# Reading a nanobody interface with a Kunitz domain

The target is a BPTI/Kunitz inhibitor domain-containing protein from Cytophagia, and the binder is a nanobody. All structures and binding effects described here are computed, not measured.

Target sequence: MKKRTLSSAWLTAIIISLLSCEGSCPIPPNCALEPESGVCFAAFKRFYYDKKEKKCKEFTWGGCGGVVPFETLEACRDCECRK

Starting nanobody: QVQLQESGGGLVQAGGSLRLSCAASGNTSSITTMGWYRQAPGKEREFVAGISRGGITGYADSVKGRFTISRDNAKNTVYLQMNSLKPEDTAVYYCAVKARGPDNPGLLSYYWGQGTQVTVSS

Backbone model:
């Protein structure tokens, strides 16, 4: 009998997680970060959310320091809350 | 477009000092970061120092404590003060600049100077 209560708690947690994903647009905290290329002179393609245009944009990261909000466009697209 | 003009290279004895300058002209309002690279014969070009418009600096480990980068934003000029010079600092030193692109300011264009020779004799 005691082992089945653990199974019920598992099923309840899974159901709550699925319902949470359907009804919300979670905004990653990195959506608020301003990109900074840093002081190194490499040229990496990185991404940030432009709050004014409300879309993800590419910027050039220098390879050291700076601020890199997102490494991929798809990770940044969570900020856009579209479709 | 950004043009770069370097000066201050030359021959110096070990333990001596040199000060490099690089003046930028053209679309200078787009410049974000200025810096220096160097290349010794037979070696790859390596980062030396960089400085942002806001004054944040970065240095290669091999030059920390001996070299100081600074900039004058009004003159669009970057400086490299090189103290306690060693023979292994002998190289062509290149000024480098990052500038905002015309279509997307986050996409940077890179500009390089022609280089100035620094020779440190033992």

Residues are numbered sequentially along each chain, without an antibody numbering scheme.

The starting design sits across a target loop and a neighbouring strand. Binder Thr33 in CDR1, framework Tyr37 and Phe47, and CDR3 Ala96, Lys98 and Tyr110 gather around the loop's Val39, Cys40 and Phe41. CDR3 residues 104 and 106 to 108 follow the strand from target Glu58 to Thr60. Each trial edits the parent sequence, meaning the best design so far, and is compared with it.

## Trial 1: Lys98Ile/Gly106Asn

Variant Lys98Ile/Gly106Asn is predicted to behave as a compromised binder. In the parent, Lys98 lies against target Phe41 and hydrogen-bonds to Ser37 and the backbone of Gly38 and Cys40, while Gly106 pairs backbones with target Thr60. Isoleucine lacks lysine's amino group, a plausible cause, but the variant has no reliable pose in which to check this.

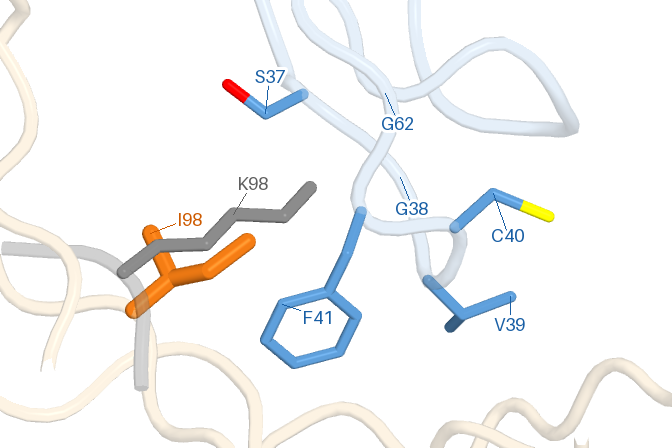
Lys98Ile beside target Ser37 to Phe41, with the old side chain gray, the new one orange and target residues blue. The close-ups each come from a single predicted structure, whose polar contacts are dashed; the text follows the consensus of the predictions, so the two can differ.

## Trial 2: Gly50Ala/Ile56Lys/Leu107Tyr

For Gly50Ala/Ile56Lys/Leu107Tyr, the computed result is a loss in binding relative to the parent sequence. Gly50 and Ile56 in CDR2 only graze target Val39, and Leu107 rests on target Glu58 and Phe59. The variant's placement is uncertain, so no single edit can be blamed.

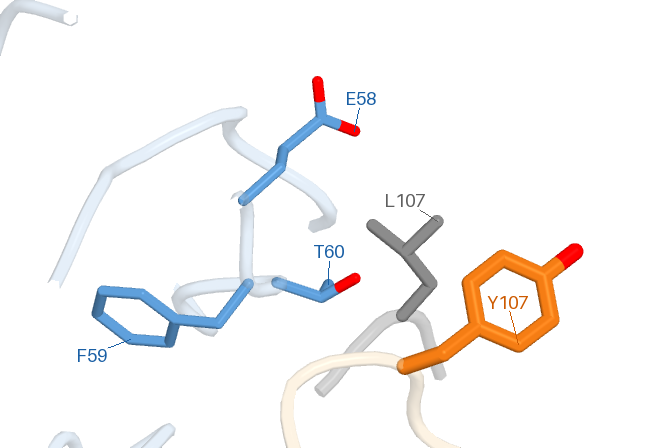
Leu107Tyr beside target Glu58, Phe59 and Thr60.

## Trial 3: Ser52Arg/Leu107Arg

Against the target, Ser52Arg/Leu107Arg makes for a worse predicted binder. Ser52 in CDR2 just brushes target Val39. Arginine at 107 might seem a natural partner for target Glu58, but no dependable complex emerges, and a nearby opposite charge does not guarantee a salt bridge.

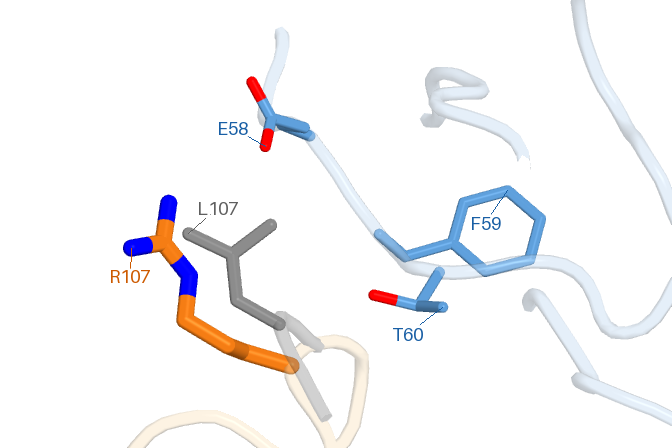
Leu107Arg beside target Glu58, Phe59 and Thr60.

## Trial 4: Lys98His/Gly106Met

The sequence containing Lys98His/Gly106Met is expected to bind more loosely. Its pose is unresolved. Histidine can form hydrogen bonds but may lack lysine's reach into the target loop, although the simultaneous change at 106 prevents a firm conclusion.

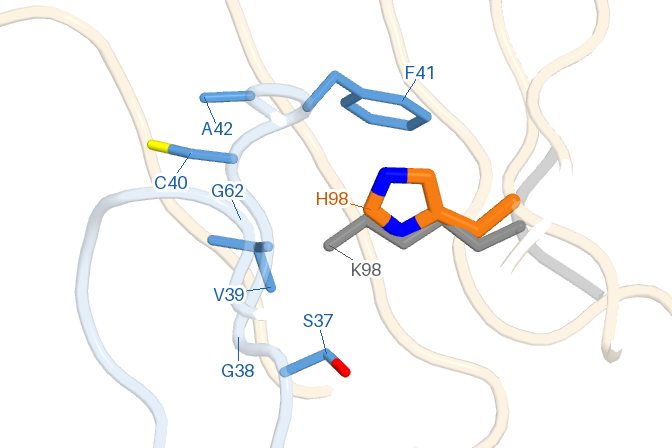
Lys98His beside target Ser37 to Ala42 and Gly62.

## Trial 5: Leu108Phe/Ser109Asp

Variant Leu108Phe/Ser109Asp is modelled as a weaker binder. Leu108 leans on target Thr60 and hydrogen-bonds to it through the binder backbone, whereas Ser109 has no lasting target contact. A rigid ring or a new charge could disturb this stretch of CDR3, but the variant cannot be placed with confidence.

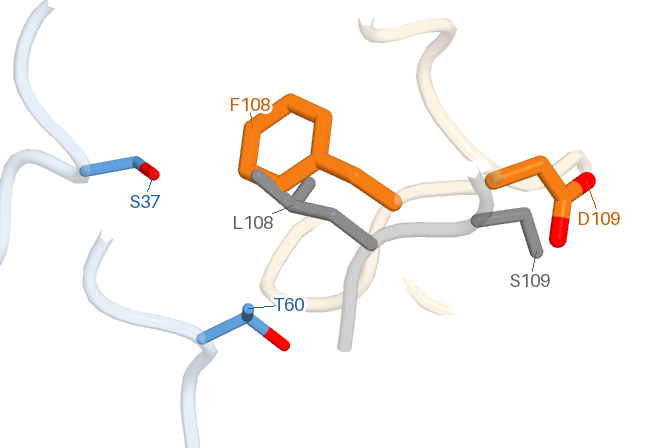
Leu108Phe and Ser109Asp with target Ser37 and Thr60.

## Trial 6: Ile56Arg/Leu107Val

With Ile56Arg/Leu107Val, predicted binding shows a gain over the parent sequence. Position 56 goes from skimming target Val39 to forming a salt bridge with Glu36. The shorter Val107 keeps target Glu58 but lets go of Phe59, and binder Thr33 gains a hydrogen bond to the target's Gly38 backbone. The salt bridge is a plausible contributor, though it is not tested alone. Both edits are carried forward.

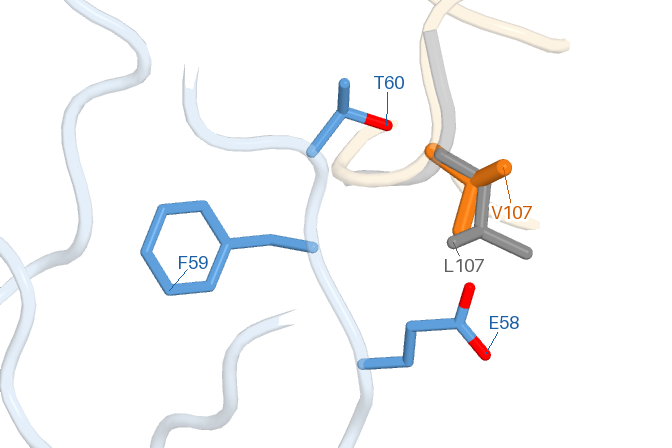
Leu107Val beside target Glu58, Phe59 and Thr60.

## Trial 7: Arg56Val/Leu108Phe

Arg56Val/Leu108Phe makes for a far worse binder in the prediction. Valine cannot form a salt bridge with target Glu36, and phenylalanine again replaces the leucine against target Thr60. Either could matter, and no trustworthy pose remains.

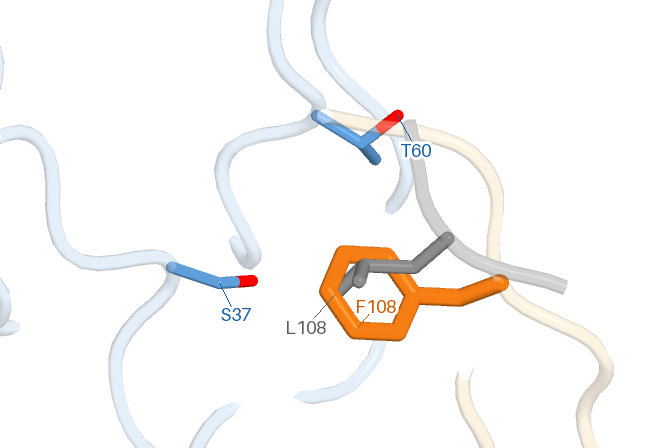
Leu108Phe with target Ser37 and Thr60.

## Trial 8: Thr33Tyr/Ala96Lys/Leu108Phe

The sequence containing Thr33Tyr/Ala96Lys/Leu108Phe is predicted to bind much more loosely. Thr33 and Ala96 are small residues touching target Phe41, so enlarging them may crowd its ring. With Phe108 also present and no settled binding geometry, that remains an inference.

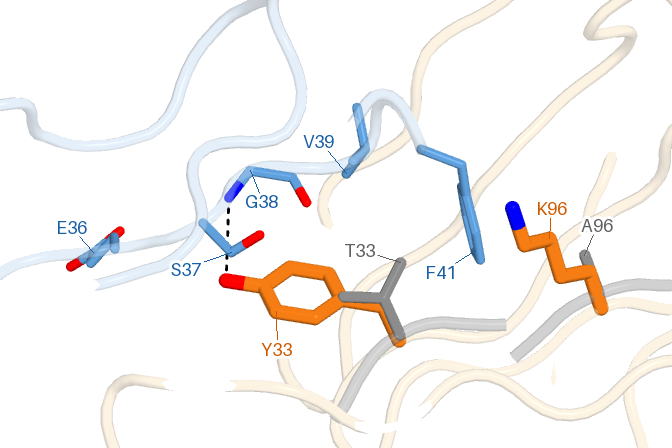
Thr33Tyr and Ala96Lys beside target Glu36 to Val39 and Phe41.

## Trial 9: Leu108Met/Tyr110Phe

Variant Leu108Met/Tyr110Phe is expected to behave as a poorer binder. Met108 preserves leucine's contacts with target Thr60. Phe110 still meets target Phe41, Ala43 and Thr60 but, lacking tyrosine's hydroxyl, loses Ala42 and the hydrogen bond to its backbone. Binder Thr33 also loses its bond to target Gly38. These polar losses may account for the decline in this parent.

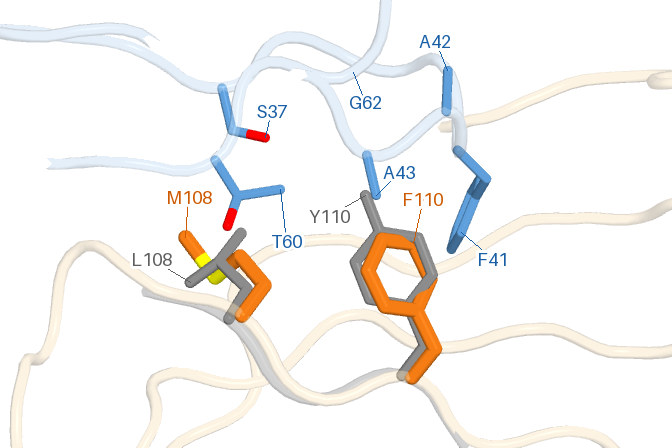
Tyr110Phe and Leu108Met near target Phe41, Ala42, Ala43 and Thr60.

## Trial 10: Lys98Met/Val107Ser

For Lys98Met/Val107Ser, the computed result is a large loss in binding. Methionine resembles lysine's hydrocarbon stem but cannot donate its hydrogen bonds to the target loop, and serine offers less nonpolar surface to target Glu58. As with the earlier Lys98 replacements, each also paired with another edit, no credible pose is found.

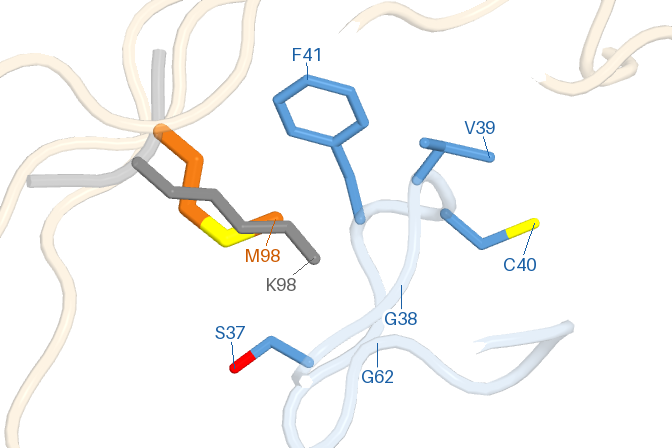
Lys98Met beside target Ser37 to Phe41 and Gly62.

## Trial 11: Gly50Glu/Tyr110Arg

Against the target, Gly50Glu/Tyr110Arg makes for a much worse predicted binder. Gly50 lies at the edge of target Val39 and Phe41, and Tyr110 covers Phe41 to Ala43 and Thr60. Both edits bring charge to largely nonpolar surfaces, which may be why the variant finds no convincing position.

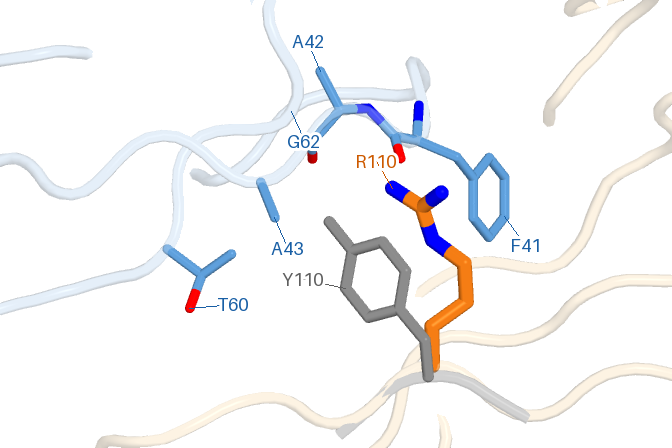
Tyr110Arg near target Phe41 to Ala43 and Thr60, with the variant laid onto the earlier design's pose.

## Trial 12: Arg56Asn/Leu108Gln/Tyr110Ser

The sequence containing Arg56Asn/Leu108Gln/Tyr110Ser is modelled as binding less tightly. Asn56 gives up the salt bridge to target Glu36 and only grazes Val39. Gln108 keeps the backbone hydrogen bond to target Thr60 but loses the packing, and Ser110 scarcely reaches target Phe41. The interface thins at every edited site.

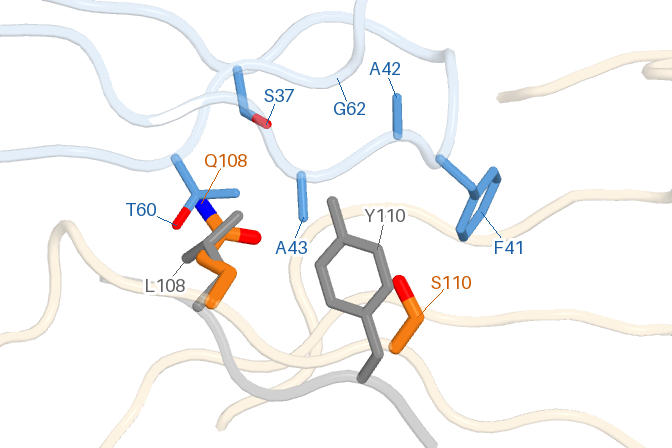
Tyr110Ser and Leu108Gln near target Ser37, Phe41 to Ala43 and Thr60.

## Trial 13: Gly106Tyr/Val107Ile

Variant Gly106Tyr/Val107Ile is predicted to behave as an improved binder. Tyr106 retains the backbone pairing with target Thr60, while its side chain settles against Glu34, Pro35, Tyr48 and Phe59 and hydrogen-bonds to Glu34. Tyrosine suits this patch because it combines a broad ring with a polar tip. Ile107 keeps target Glu58 and recovers Phe59. Both edits add contact, and both join the parent sequence.

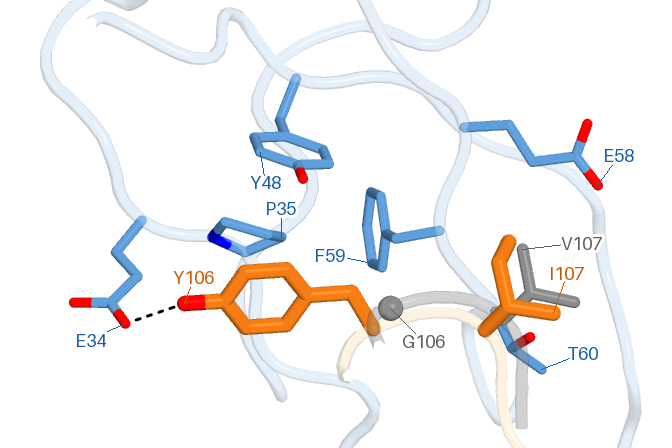
Gly106Tyr and Val107Ile among target Glu34, Pro35, Tyr48 and Glu58 to Thr60.

## Trial 14: Ala96Tyr/Ile107Glu

With Ala96Tyr/Ile107Glu, predicted binding falls far below that of the parent sequence. Tyrosine may be too large beside target Phe41, and glutamate at 107 could repel target Glu58. The pose is too uncertain to separate these possibilities.

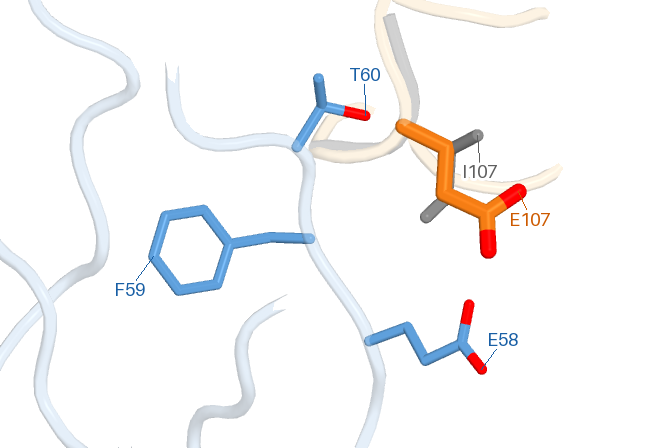
Ile107Glu beside target Glu58, Phe59 and Thr60.

## Trial 15: Arg56Tyr/Tyr110Asn

Arg56Tyr/Tyr110Asn makes for a worse binder by computation. Tyr56 trades the salt bridge with target Glu36 for a glancing touch on Val39. Asn110 contacts target Phe41 and hydrogen-bonds to its backbone but leaves Ala42, Ala43 and Thr60. Binder Tyr106 also stops packing against target Glu34. The new hydrogen bond apparently cannot offset these losses.

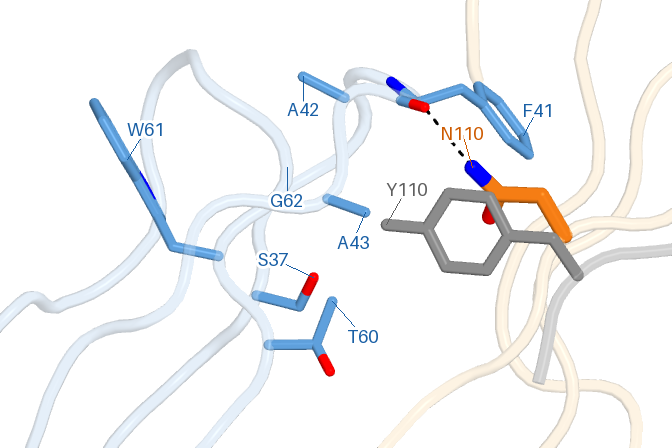
Tyr110Asn near target Phe41 to Ala43 and Thr60 to Gly62.

## Trial 16: Ala96Val/Asn104Asp

The sequence containing Ala96Val/Asn104Asp is expected to bind more tightly. Val96 stays against target Phe41 with a little more nonpolar bulk. Position 104 exchanges a hydrogen bond to the target's Glu58 backbone for a salt bridge with Lys57. Binder Phe47 now reaches target Phe41, while binder Tyr37 loses its hydrogen bond to that residue's backbone. Packing and charge pairing may both help, and both edits are kept.

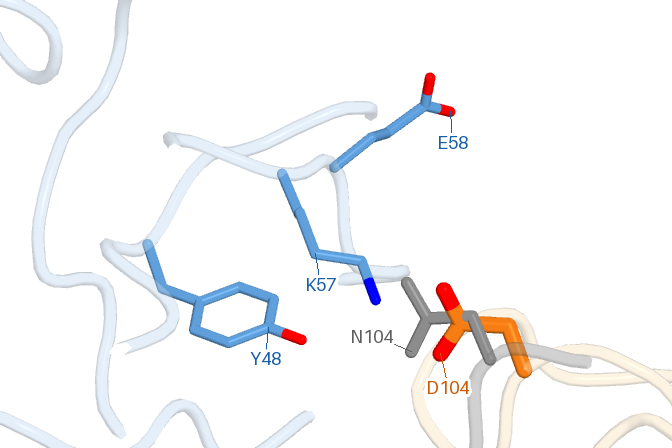
Asn104Asp near target Tyr48, Lys57 and Glu58.

## Trial 17: Gly35Ile/Gly50Asp/Val96Thr

Variant Gly35Ile/Gly50Asp/Val96Thr is predicted to be a severely compromised binder. Binder Gly35 and Gly50 both border target Phe41, so added side chains may take up room the target loop needs. Thr96 also puts a hydroxyl near that ring. No reliable pose is available to test either idea.

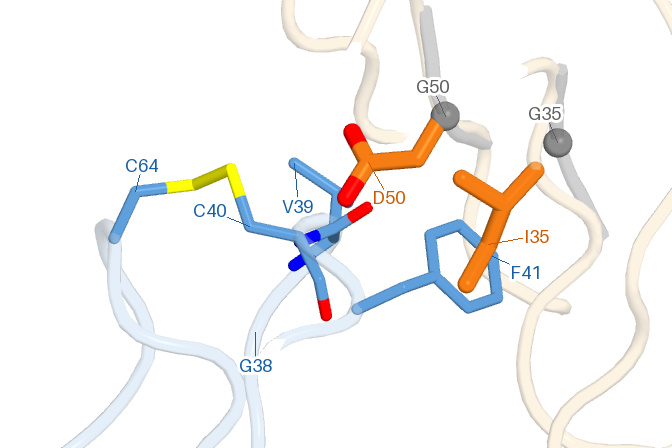
Gly50Asp and Gly35Ile near target Gly38 to Phe41 and Cys64, with the variant laid onto the earlier design's pose.

## Trial 18: Ala99Gly/Leu108Met/Tyr110Phe

For Ala99Gly/Leu108Met/Tyr110Phe, the computed result is a gain in binding over the parent sequence. Met108 keeps its contacts with target Thr60 and now also reaches Ser37. Phe110 gives up target Ala42, including the hydrogen bond, and lies against Phe41, Ala43 and Thr60. Position 99 has no persistent target contact before or after.

The same edits at 108 and 110 fare worse in trial 9. Gly99 may let CDR3 adjust, but the parent has also changed, so glycine cannot take sole credit. All three edits are retained.

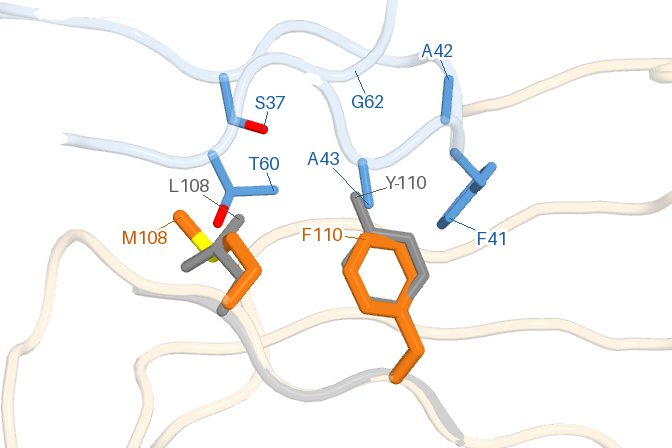
Tyr110Phe and Leu108Met near target Ser37, Phe41 to Ala43 and Thr60.

## What this target wants

The best design is that of trial 18. It carries Ile56Arg/Ala96Val/Ala99Gly/Asn104Asp/Gly106Tyr/Leu107Ile/Leu108Met/Tyr110Phe, has a confidently modelled interface and is predicted to bind far better than the start.

Final nanobody: QVQLQESGGGLVQAGGSLRLSCAASGNTSSITTMGWYRQAPGKEREFVAGISRGGRTGYADSVKGRFTISRDNAKNTVYLQMNSLKPEDTAVYYCVVKGRGPDDPYIMSFYWGQGTQVTVSS

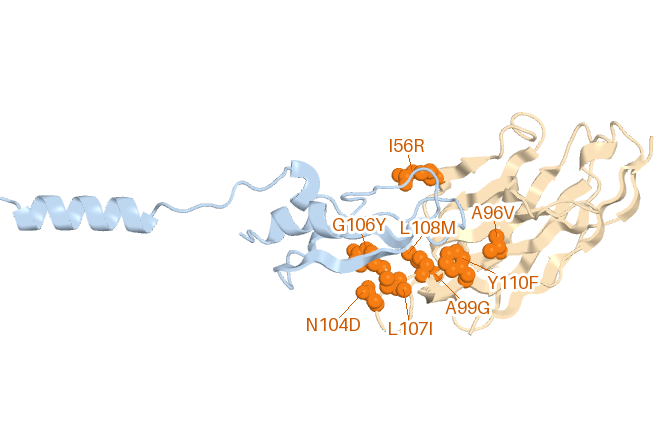
The final complex, with the target pale blue, the binder pale orange and side chains that differ from the start as orange spheres.

The predictions favor a close, mostly nonpolar enclosure of target Phe41, built from binder Thr33, Tyr37, Phe47, a compact Val96 and an aromatic ring at 110. They also favor keeping Lys98, whose stem touches Phe41 while its tip hydrogen-bonds to the target loop.

Along the target strand, they favor backbone hydrogen bonds from binder 106 and 108 to Thr60. The preferred side chains are tyrosine at 106, reaching target Glu34, Pro35, Tyr48 and Phe59, a branched aliphatic residue at 107, and methionine or leucine at 108, depending on context. Charges are favored where they find partners: binder Arg56 with target Glu36, and binder Asp104 with target Lys57.

The predictions argue against replacing Lys98 or Arg56, adding bulk or charge at 33, 35, 50 or 96 beyond that small step to valine, putting polar residues at 107, using phenylalanine at 108, and removing the ring at 110. Because every trial combines edits, these are patterns across variants, and no substitution's effect is established alone.